The target is peptide methionine sulfoxide reductase MsrA from Actinomycetes.

Target sequence: MTDSRAFTPIPATPEALLDEGGHVDGEHLVLGTPYGGPWPDGAEAMVIAAGCFWGVEKLLWNAPGVWTTLPGYAGGVTRWPSYREVCGARTGHTESVLAVFDPAVTDFAALLRLILENHDPTQGDRQGNDIGPQYRSAVFPLNEDQARITAETLEAYGPKLAAAGFGPITTEVTPLSQTPTGRFWVAEPFHRGYLEANPMGYCPVHATGVTCG

Starting minibinder sequence: GPMSHSQQEVRFIVENHAELFERVLERNRSNPGLSPREVIEQLPIKEQSSVAVLLDEIALLDPDRIAAVRAALSPEQAALLDRLVAFGEAYDRE

Predicted structure:
């Protein structure tokens, strides 16, 4: 068993969460903030997947309190995956978004509810017409509080989805440190801010209509 | 049946960004000393994302799936797609 299987909290810093050394050049296309930091003191972060990461990034960068977002890959076995490799559906990665946020304005639970309410978390290895494990719903907690909040939120949400006629929640919940690579892998620069650059781009959102409450 | 994610994005980009891609192809033709990557790098960052994503989405499609996208386009747009497929092949050879 490798160290990637232990639940090790991951600090919300560029050095801990971004590619080797935290060296992601440039600024967020919408938010104007530097990807590689410095991130604000006390910032928190999350890694979440809900189908095509273009739409998930947009949902998050429009949320109050989000300081930056980055599309990427997590959950699979391939190191330094490319978009083409992940879309081949053989890496085990799912399209994911890293969001950095200000806990004075929002929190992990609020952002988790936002994402759950804006996709169908009952579809297994797909999201709508986007078929494959790279589009699966997933949460990759960075610490035990996030893992606890995720478990509680899904436990409460599942019955509401069932009452509305949906199947069981299939969202993967795996602490990021316990995934095979133990890392979030930043996507190629041209995926960053995709729907700002291409407002009419294909990335349907398939909300269930069921609130988390 | 329904088009895949990649088919839908290729169709969307060709239908809605034809002017951008005509400029890219013209810059490539007019500047034979520049590689496709170098041509893309001269664009504003938002336009770079549109071009790079299109090339990745095309590369994910086999010929039958490209043909299905082609069939859903106007003749002018279909001709543009053919040129973009060729540009993408040159890009991938880098």
């Amino acid at each position: 068993m490798t160290d990637s299987r232990a639940f090790t909290p991951i600090p919300a810093t560029p050095e801990a969460l971004l590619d080797e050394g935290g060296h992601v050049d440039g600024e967020h296309l919408v938010l104007g903030t530097p990807y590689g930091g410095p991130w604000p003191d006390g910032a928190e972060a999350m890694v979440i997947a809900a189908g095509c990461f273009w739409g998930v990034e947009k949902l998050l960068w429009n949320a109050p309190g989000v300081w930056t977002t980055l599309p990427g890959y997590a959950g699979g076995v391939t190191r330094w995956p490319s978009y083409r490799e992940v879309c081949g559906a053989r890496t085990g990665h799912t399209e994911s978004v890293l969001a950095v946020f200000d806990p004075a304005v929002t929190d992990f639970a609020a952002l988790l509810r936002l994402i759950l309410e804006n996709h169908d978390p009952t579809q297994g290895d797909r999201q709508g017409n986007d078929i494959g494990p790279q589009y699966r719903s997933a949460v990759f907690p960075l610490n035990e509080d996030q893992a606890r909040i995720t478990a509680e939120t899904l436990e409460a949400y599942g019955p509401k989805l069932a009452a509305a006629g949906f199947g069981p929640i299939t969202t993967e919940v795996t602490p990021l440190s316990q995934t095979p690579t133990g890392r979030f892998w930043v996507a190629e620069p041209f995926h960053r801010g995709y729907l700002e650059a291409n407002p009419m781009g294909y990335c349907p959102v398939h909300a269930t209509g069921v609130t988390c409450g | 049946g329904p088009m895949s994610h990649s088919q839908q994005e290729v169709r969307f980009i060709v239908e809605n960004h034809a002017e951008l891609f005509e400029r890219v192809l013209e810059r490539n033709r007019s500047n034979p000393g520049l590689s496709p990557r170098e041509v893309i790098e001269q664009l504003p960052i938002k336009e770079q994302s549109s071009v790079a994503v299109l090339l990745d989405e095309i590369a994910l499609l086999d010929p039958d799936r490209i043909a299905a996208v082609r069939a859903a386009l106007s003749p002018e747009q279909a001709a543009l797609l053919d040129r973009l497929v060729a540009f993408g092949e040159a890009y991938d050879r880098e």

All structures and effects of sequence changes here are inferred from computer predictions, not measured.

## A52L

A52, in the binder's third helix, rests against the target's F190. Could A52L strengthen binding? Yes, it is predicted to, so this variant becomes the parent sequence, the best design so far and the basis for further substitutions.

Leucine meets the same F190, and its larger nonpolar side chain probably covers more of the aromatic ring.

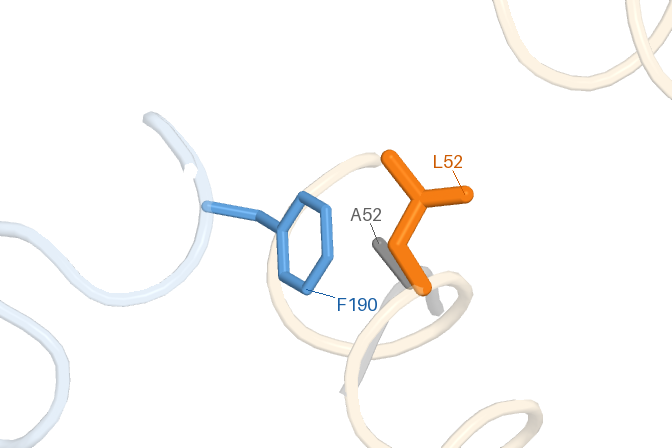
A52L beside target F190, with the old side chain gray, the new one orange and the target's residues blue. In every panel, a dashed line is a polar contact in that particular model; the discussion ignores those that don't recur across predictions.

## S50Q and D92M

The binder's S50, in helix 3, hydrogen-bonds to target N198, while D92, in helix 5, forms a salt bridge with target R84. Might the variant with S50Q and D92M bind more poorly? Yes, far poorer binding is expected, and the parent sequence stays.

No reliable bound structure emerges. Glutamine may be too long for serine's hydrogen bond, and methionine cannot form a salt bridge, but either or both could be responsible.

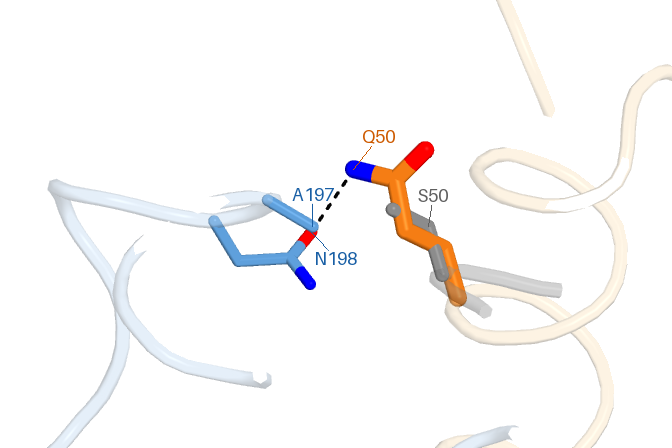
S50Q with target A197 and N198.

## L60E

L60, in binder helix 3, lies against the target's C87. Is binding better after L60E, or not? It is predicted to be much worse, so leucine stays.

The variant cannot be placed on the target with confidence. Plausibly, a charged carboxylate is a poor replacement for a nonpolar group packed against cysteine.

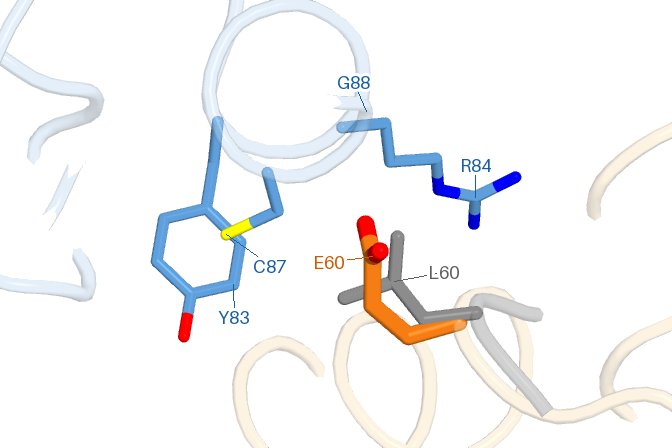
L60E overlaid on the parent sequence's pose, with target Y83, R84, C87 and G88.

## D56Y

D56, in binder helix 3, touches target Y83, R84 and F190 and pairs its charge with R84. Does the D56Y variant retain less affinity than the parent sequence? Yes, far less by prediction, and it is set aside.

Its binding arrangement is uncertain. Tyrosine removes the charge, and its ring may be too bulky for the space among these target residues.

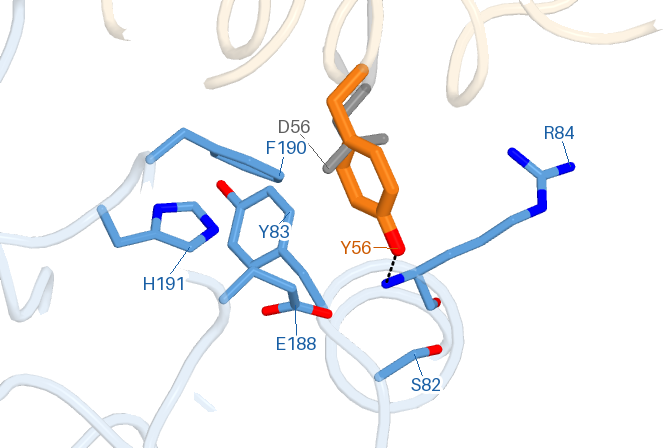
D56Y among target residues including Y83, R84 and F190.

## E9V and F12M

In binder helix 1, E9 contacts target W54, Y194, G201 and Y202, hydrogen-bonding to Y194 and the backbone of Y202. The binder's F12 only grazes target M200 and G201. Suppose someone claims that E9V with F12M makes a better binder: do you agree? The prediction agrees, and both substitutions join the parent sequence.

V9 sits against target W54 and Y202, and M12 against G201 and Y202. Binder H5 loses contact with target W54 but gains a hydrogen bond to Y83, and binder N16 gains one to the backbone of target M200. Valine may suit these aromatic surroundings, and flexible methionine may settle closer, though neither can be credited alone.

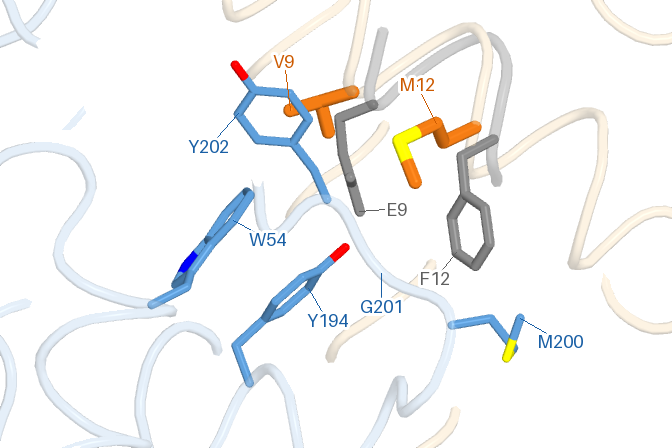
E9V and F12M with target W54, Y194, M200, G201 and Y202.

## A90E

A90, in binder helix 5, has no lasting contact with the target. Does A90E undermine what the parent sequence already does well? No, predicted binding roughly keeps pace, but the substitution is not adopted.

Glutamate finds no steady partner either, which probably explains why the added charge matters little.

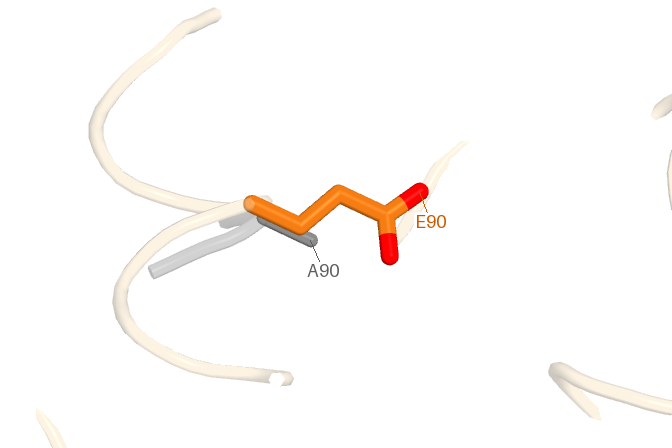
A90E, with no target residue near enough to draw.

## E57P

E57, in binder helix 3, leans on target Y83 and hydrogen-bonds to it. Could E57P boost binding? No, computed binding falls sharply, and glutamate is kept.

No trustworthy complex is obtained. Proline cannot reproduce glutamate's hydrogen bonding and lacks the backbone NH that a helix uses, so it may also distort this contact-rich helix.

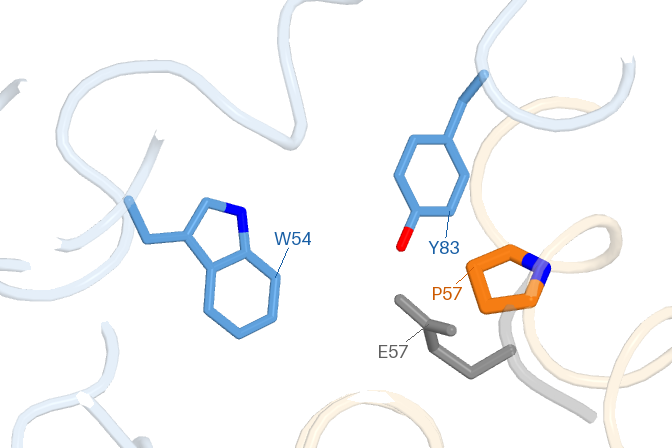
E57P with target W54 and Y83.

## H5E and S50A

H5, in binder helix 1, touches target C52, D130, Y135 and Y202 and hydrogen-bonds to Y83 and D130. Binder S50 has its hydrogen bond to target N198. Should we expect weaker binding from H5E with S50A? Yes, much weaker binding is predicted, and neither is carried forward.

The variant has no dependable placement. Glutamate may be repelled by target D130, and alanine lacks serine's hydroxyl, but their effects cannot be separated here.

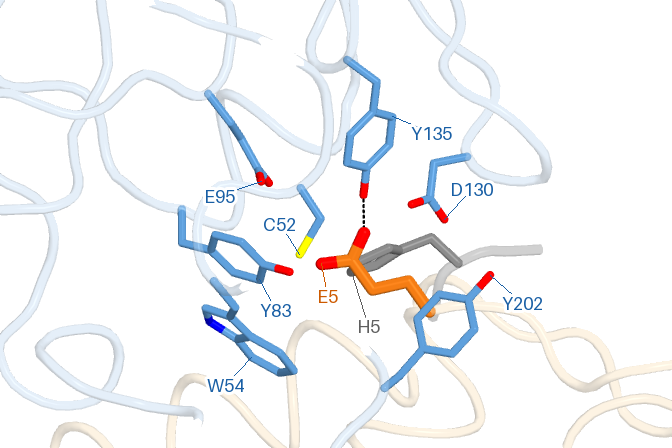
H5E among target residues including C52, Y83, D130, Y135 and Y202.

## I13L

I13, in binder helix 1, just brushes target Y194. Is binding better after I13L, or not? Better, says the prediction, and L13 enters the parent sequence.

Leucine makes only glancing contact with target Y194 and N198, which hardly explains the gain. Its greater preference for helices may contribute.

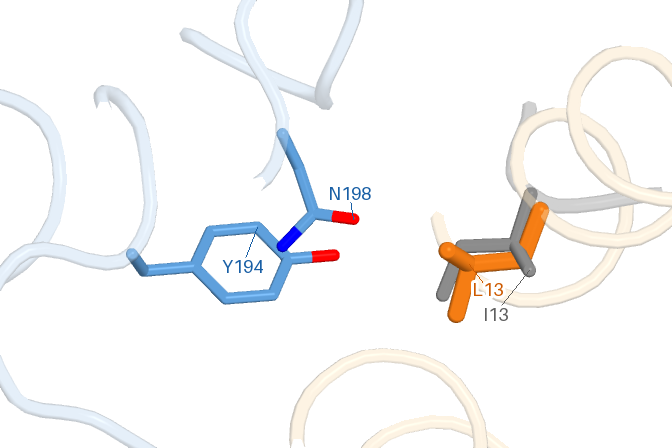
I13L with target Y194 and N198.

## S49L

S49, in binder helix 3, touches target F190 and hydrogen-bonds to its backbone. Does the S49L variant hold less affinity than the parent sequence? Yes, its modelled affinity is far lower, so serine remains.

Leucine still touches F190, but the hydrogen bond is gone, and binder D56 loses contact with target Y83. The likely cost is the missing hydroxyl, the extra bulk, or both.

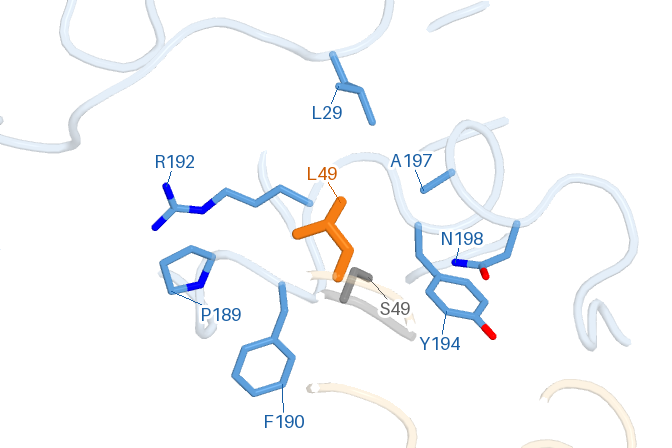
S49L among target residues including P189, F190 and Y194.

## L55E

L55, in binder helix 3, scarcely reaches target R84. Would you agree that L55E makes a better binder than the parent sequence? The prediction disagrees: the two are about equal, and leucine is retained.

Glutamate also only skims R84, apparently too loosely for the opposite charges to help.

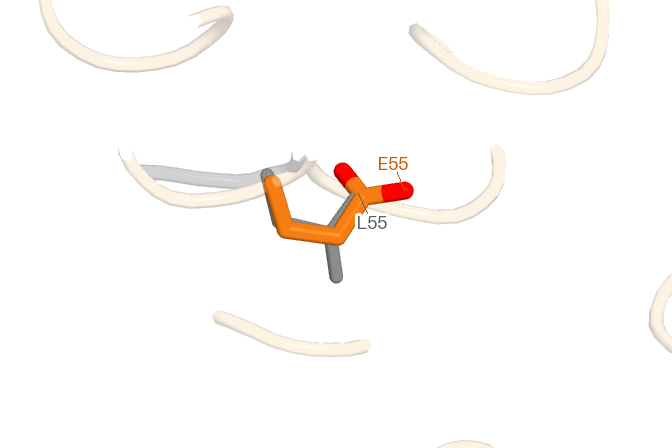
L55E, with no target residue within drawing distance.

## L60R and D92R

Binder L60 now lies against target R84 and C87, and binder D92 forms its salt bridge with R84. Do L60R and D92R undermine what the parent sequence does well? Yes, predicted binding suffers severely, and both are dropped.

No convincing bound arrangement is found. Placing new positive charges near R84 probably turns attraction into repulsion, although each substitution's share is unknown.

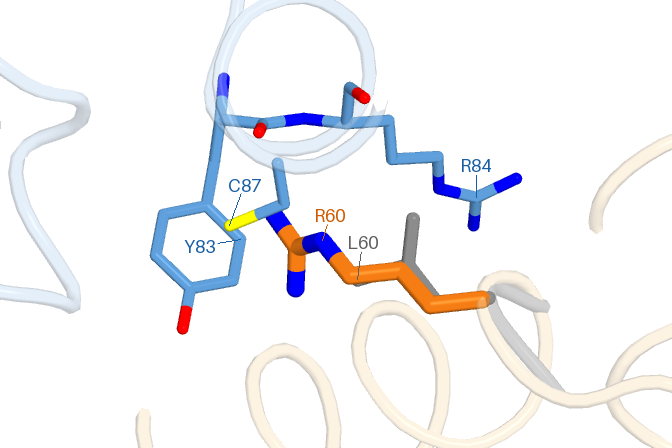
L60R overlaid on the parent sequence's pose, with target Y83, R84 and C87.

## D56N

Binder D56 still contacts target Y83, R84 and F190, with a salt bridge to R84. Could D56N tighten binding? No, it is expected to stay about level, and the parent sequence keeps aspartate.

N56 hydrogen-bonds to R84 and touches F190. Binder K46 gains contact with target L29, while binder S49 stops packing against F190. The charge at position 56 thus seems dispensable when a similarly sized polar group engages R84, suggesting that tyrosine's problem is bulk.

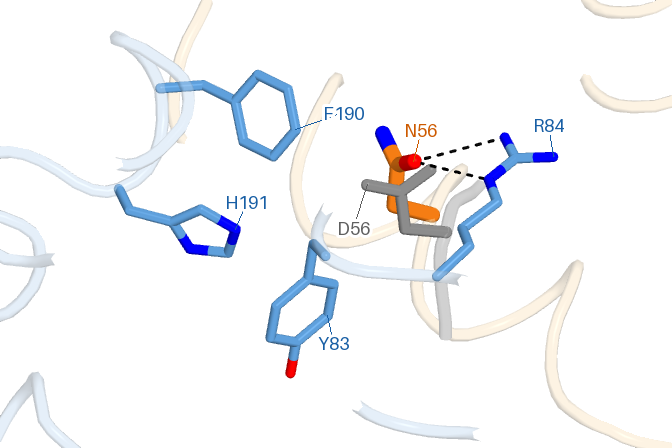
D56N with target Y83, R84, F190 and H191.

## I45R and R65Q

Neither I45, in binder helix 3, nor R65, in helix 4, steadily touches the target. Might the variant with I45R and R65Q bind more poorly? No, similar binding is predicted, and the parent sequence is unchanged.

Binder K46 picks up contact with target L29, but both new side chains stay off the interface, which probably accounts for the small effect.

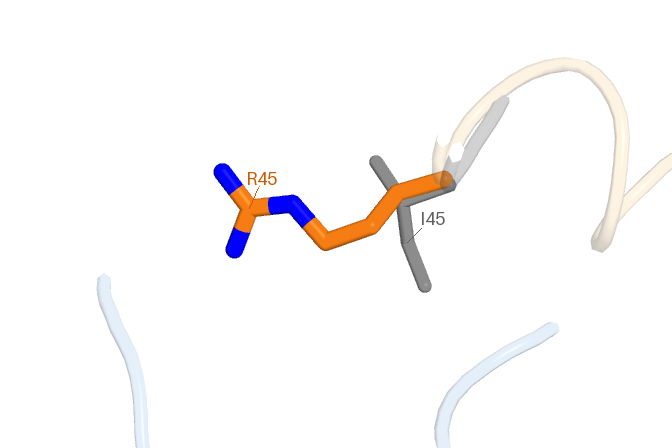
I45R, with no target residue close enough to show.

## M12L and L54V

Binder M12 sits against target G201 and Y202, whereas L54, in binder helix 3, has no consistent target contact. Is binding better after M12L and L54V, or not? It is computed to be about unchanged, and neither is taken up.

L12 keeps the contact with Y202 but not G201, V54 stays off the target, and binder D56 loses its packing against target Y83. The lost contacts appear to matter little in this combination.

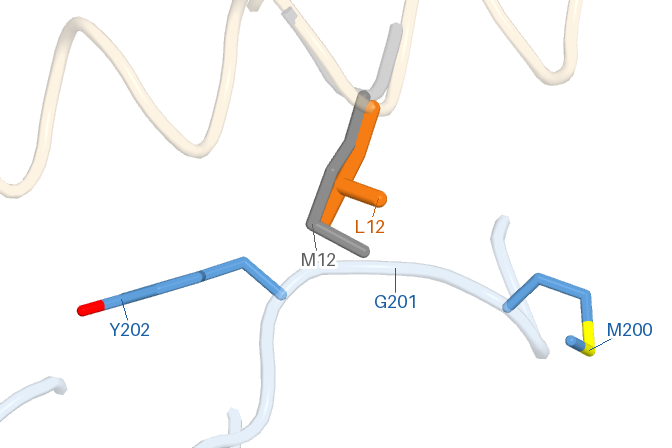
M12L with target M200, G201 and Y202.

## What this target wants

The best design carries A52L, E9V, F12M and I13L. Its interface is confidently modelled, and it is predicted to bind far better than the starting design.

Final sequence: GPMSHSQQVVRMLVENHAELFERVLERNRSNPGLSPREVIEQLPIKEQSSVLVLLDEIALLDPDRIAAVRAALSPEQAALLDRLVAFGEAYDRE

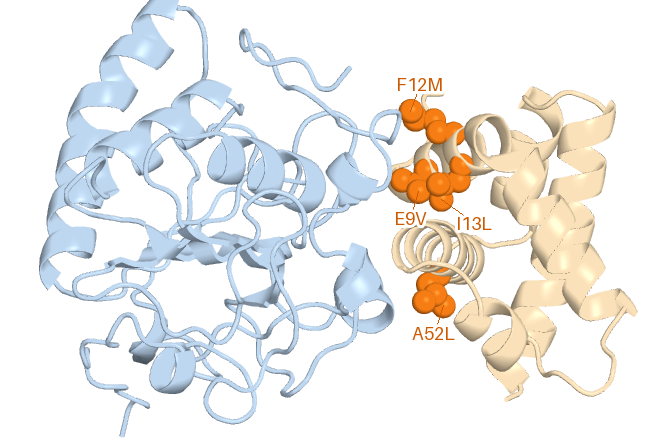
The final complex, with the target pale blue, the binder pale orange and the side chains that differ from the start as orange spheres.

Binder helices 1 and 3 carry most of the modelled interface. The predictions favor nonpolar side chains against the target's aromatic rings: leucine at binder position 52 on F190, and valine at 9 together with methionine at 12 around W54 and Y202. Leucine appears tolerated at 12 and is preferred to isoleucine at 13. Binder V53, never varied, also contacts target W54, F190 and Y194.

They favor keeping the binder's polar contacts too: serine at 49 for the backbone of target F190, aspartate or asparagine at 56 for R84, and glutamate at 57 for Y83. Next to these, leucine at 60 suits target C87. Binder H5, S50 and D92 look worth preserving, though each is changed only alongside another substitution.

The predictions argue against bulky replacements at binder positions 49 and 56, proline at 57, glutamate at 60 and, probably, added positive charge near target R84. The substitutions tried at 45, 54, 55, 65 and 90, at or beyond the edge of the interface, leave expected binding about where it is.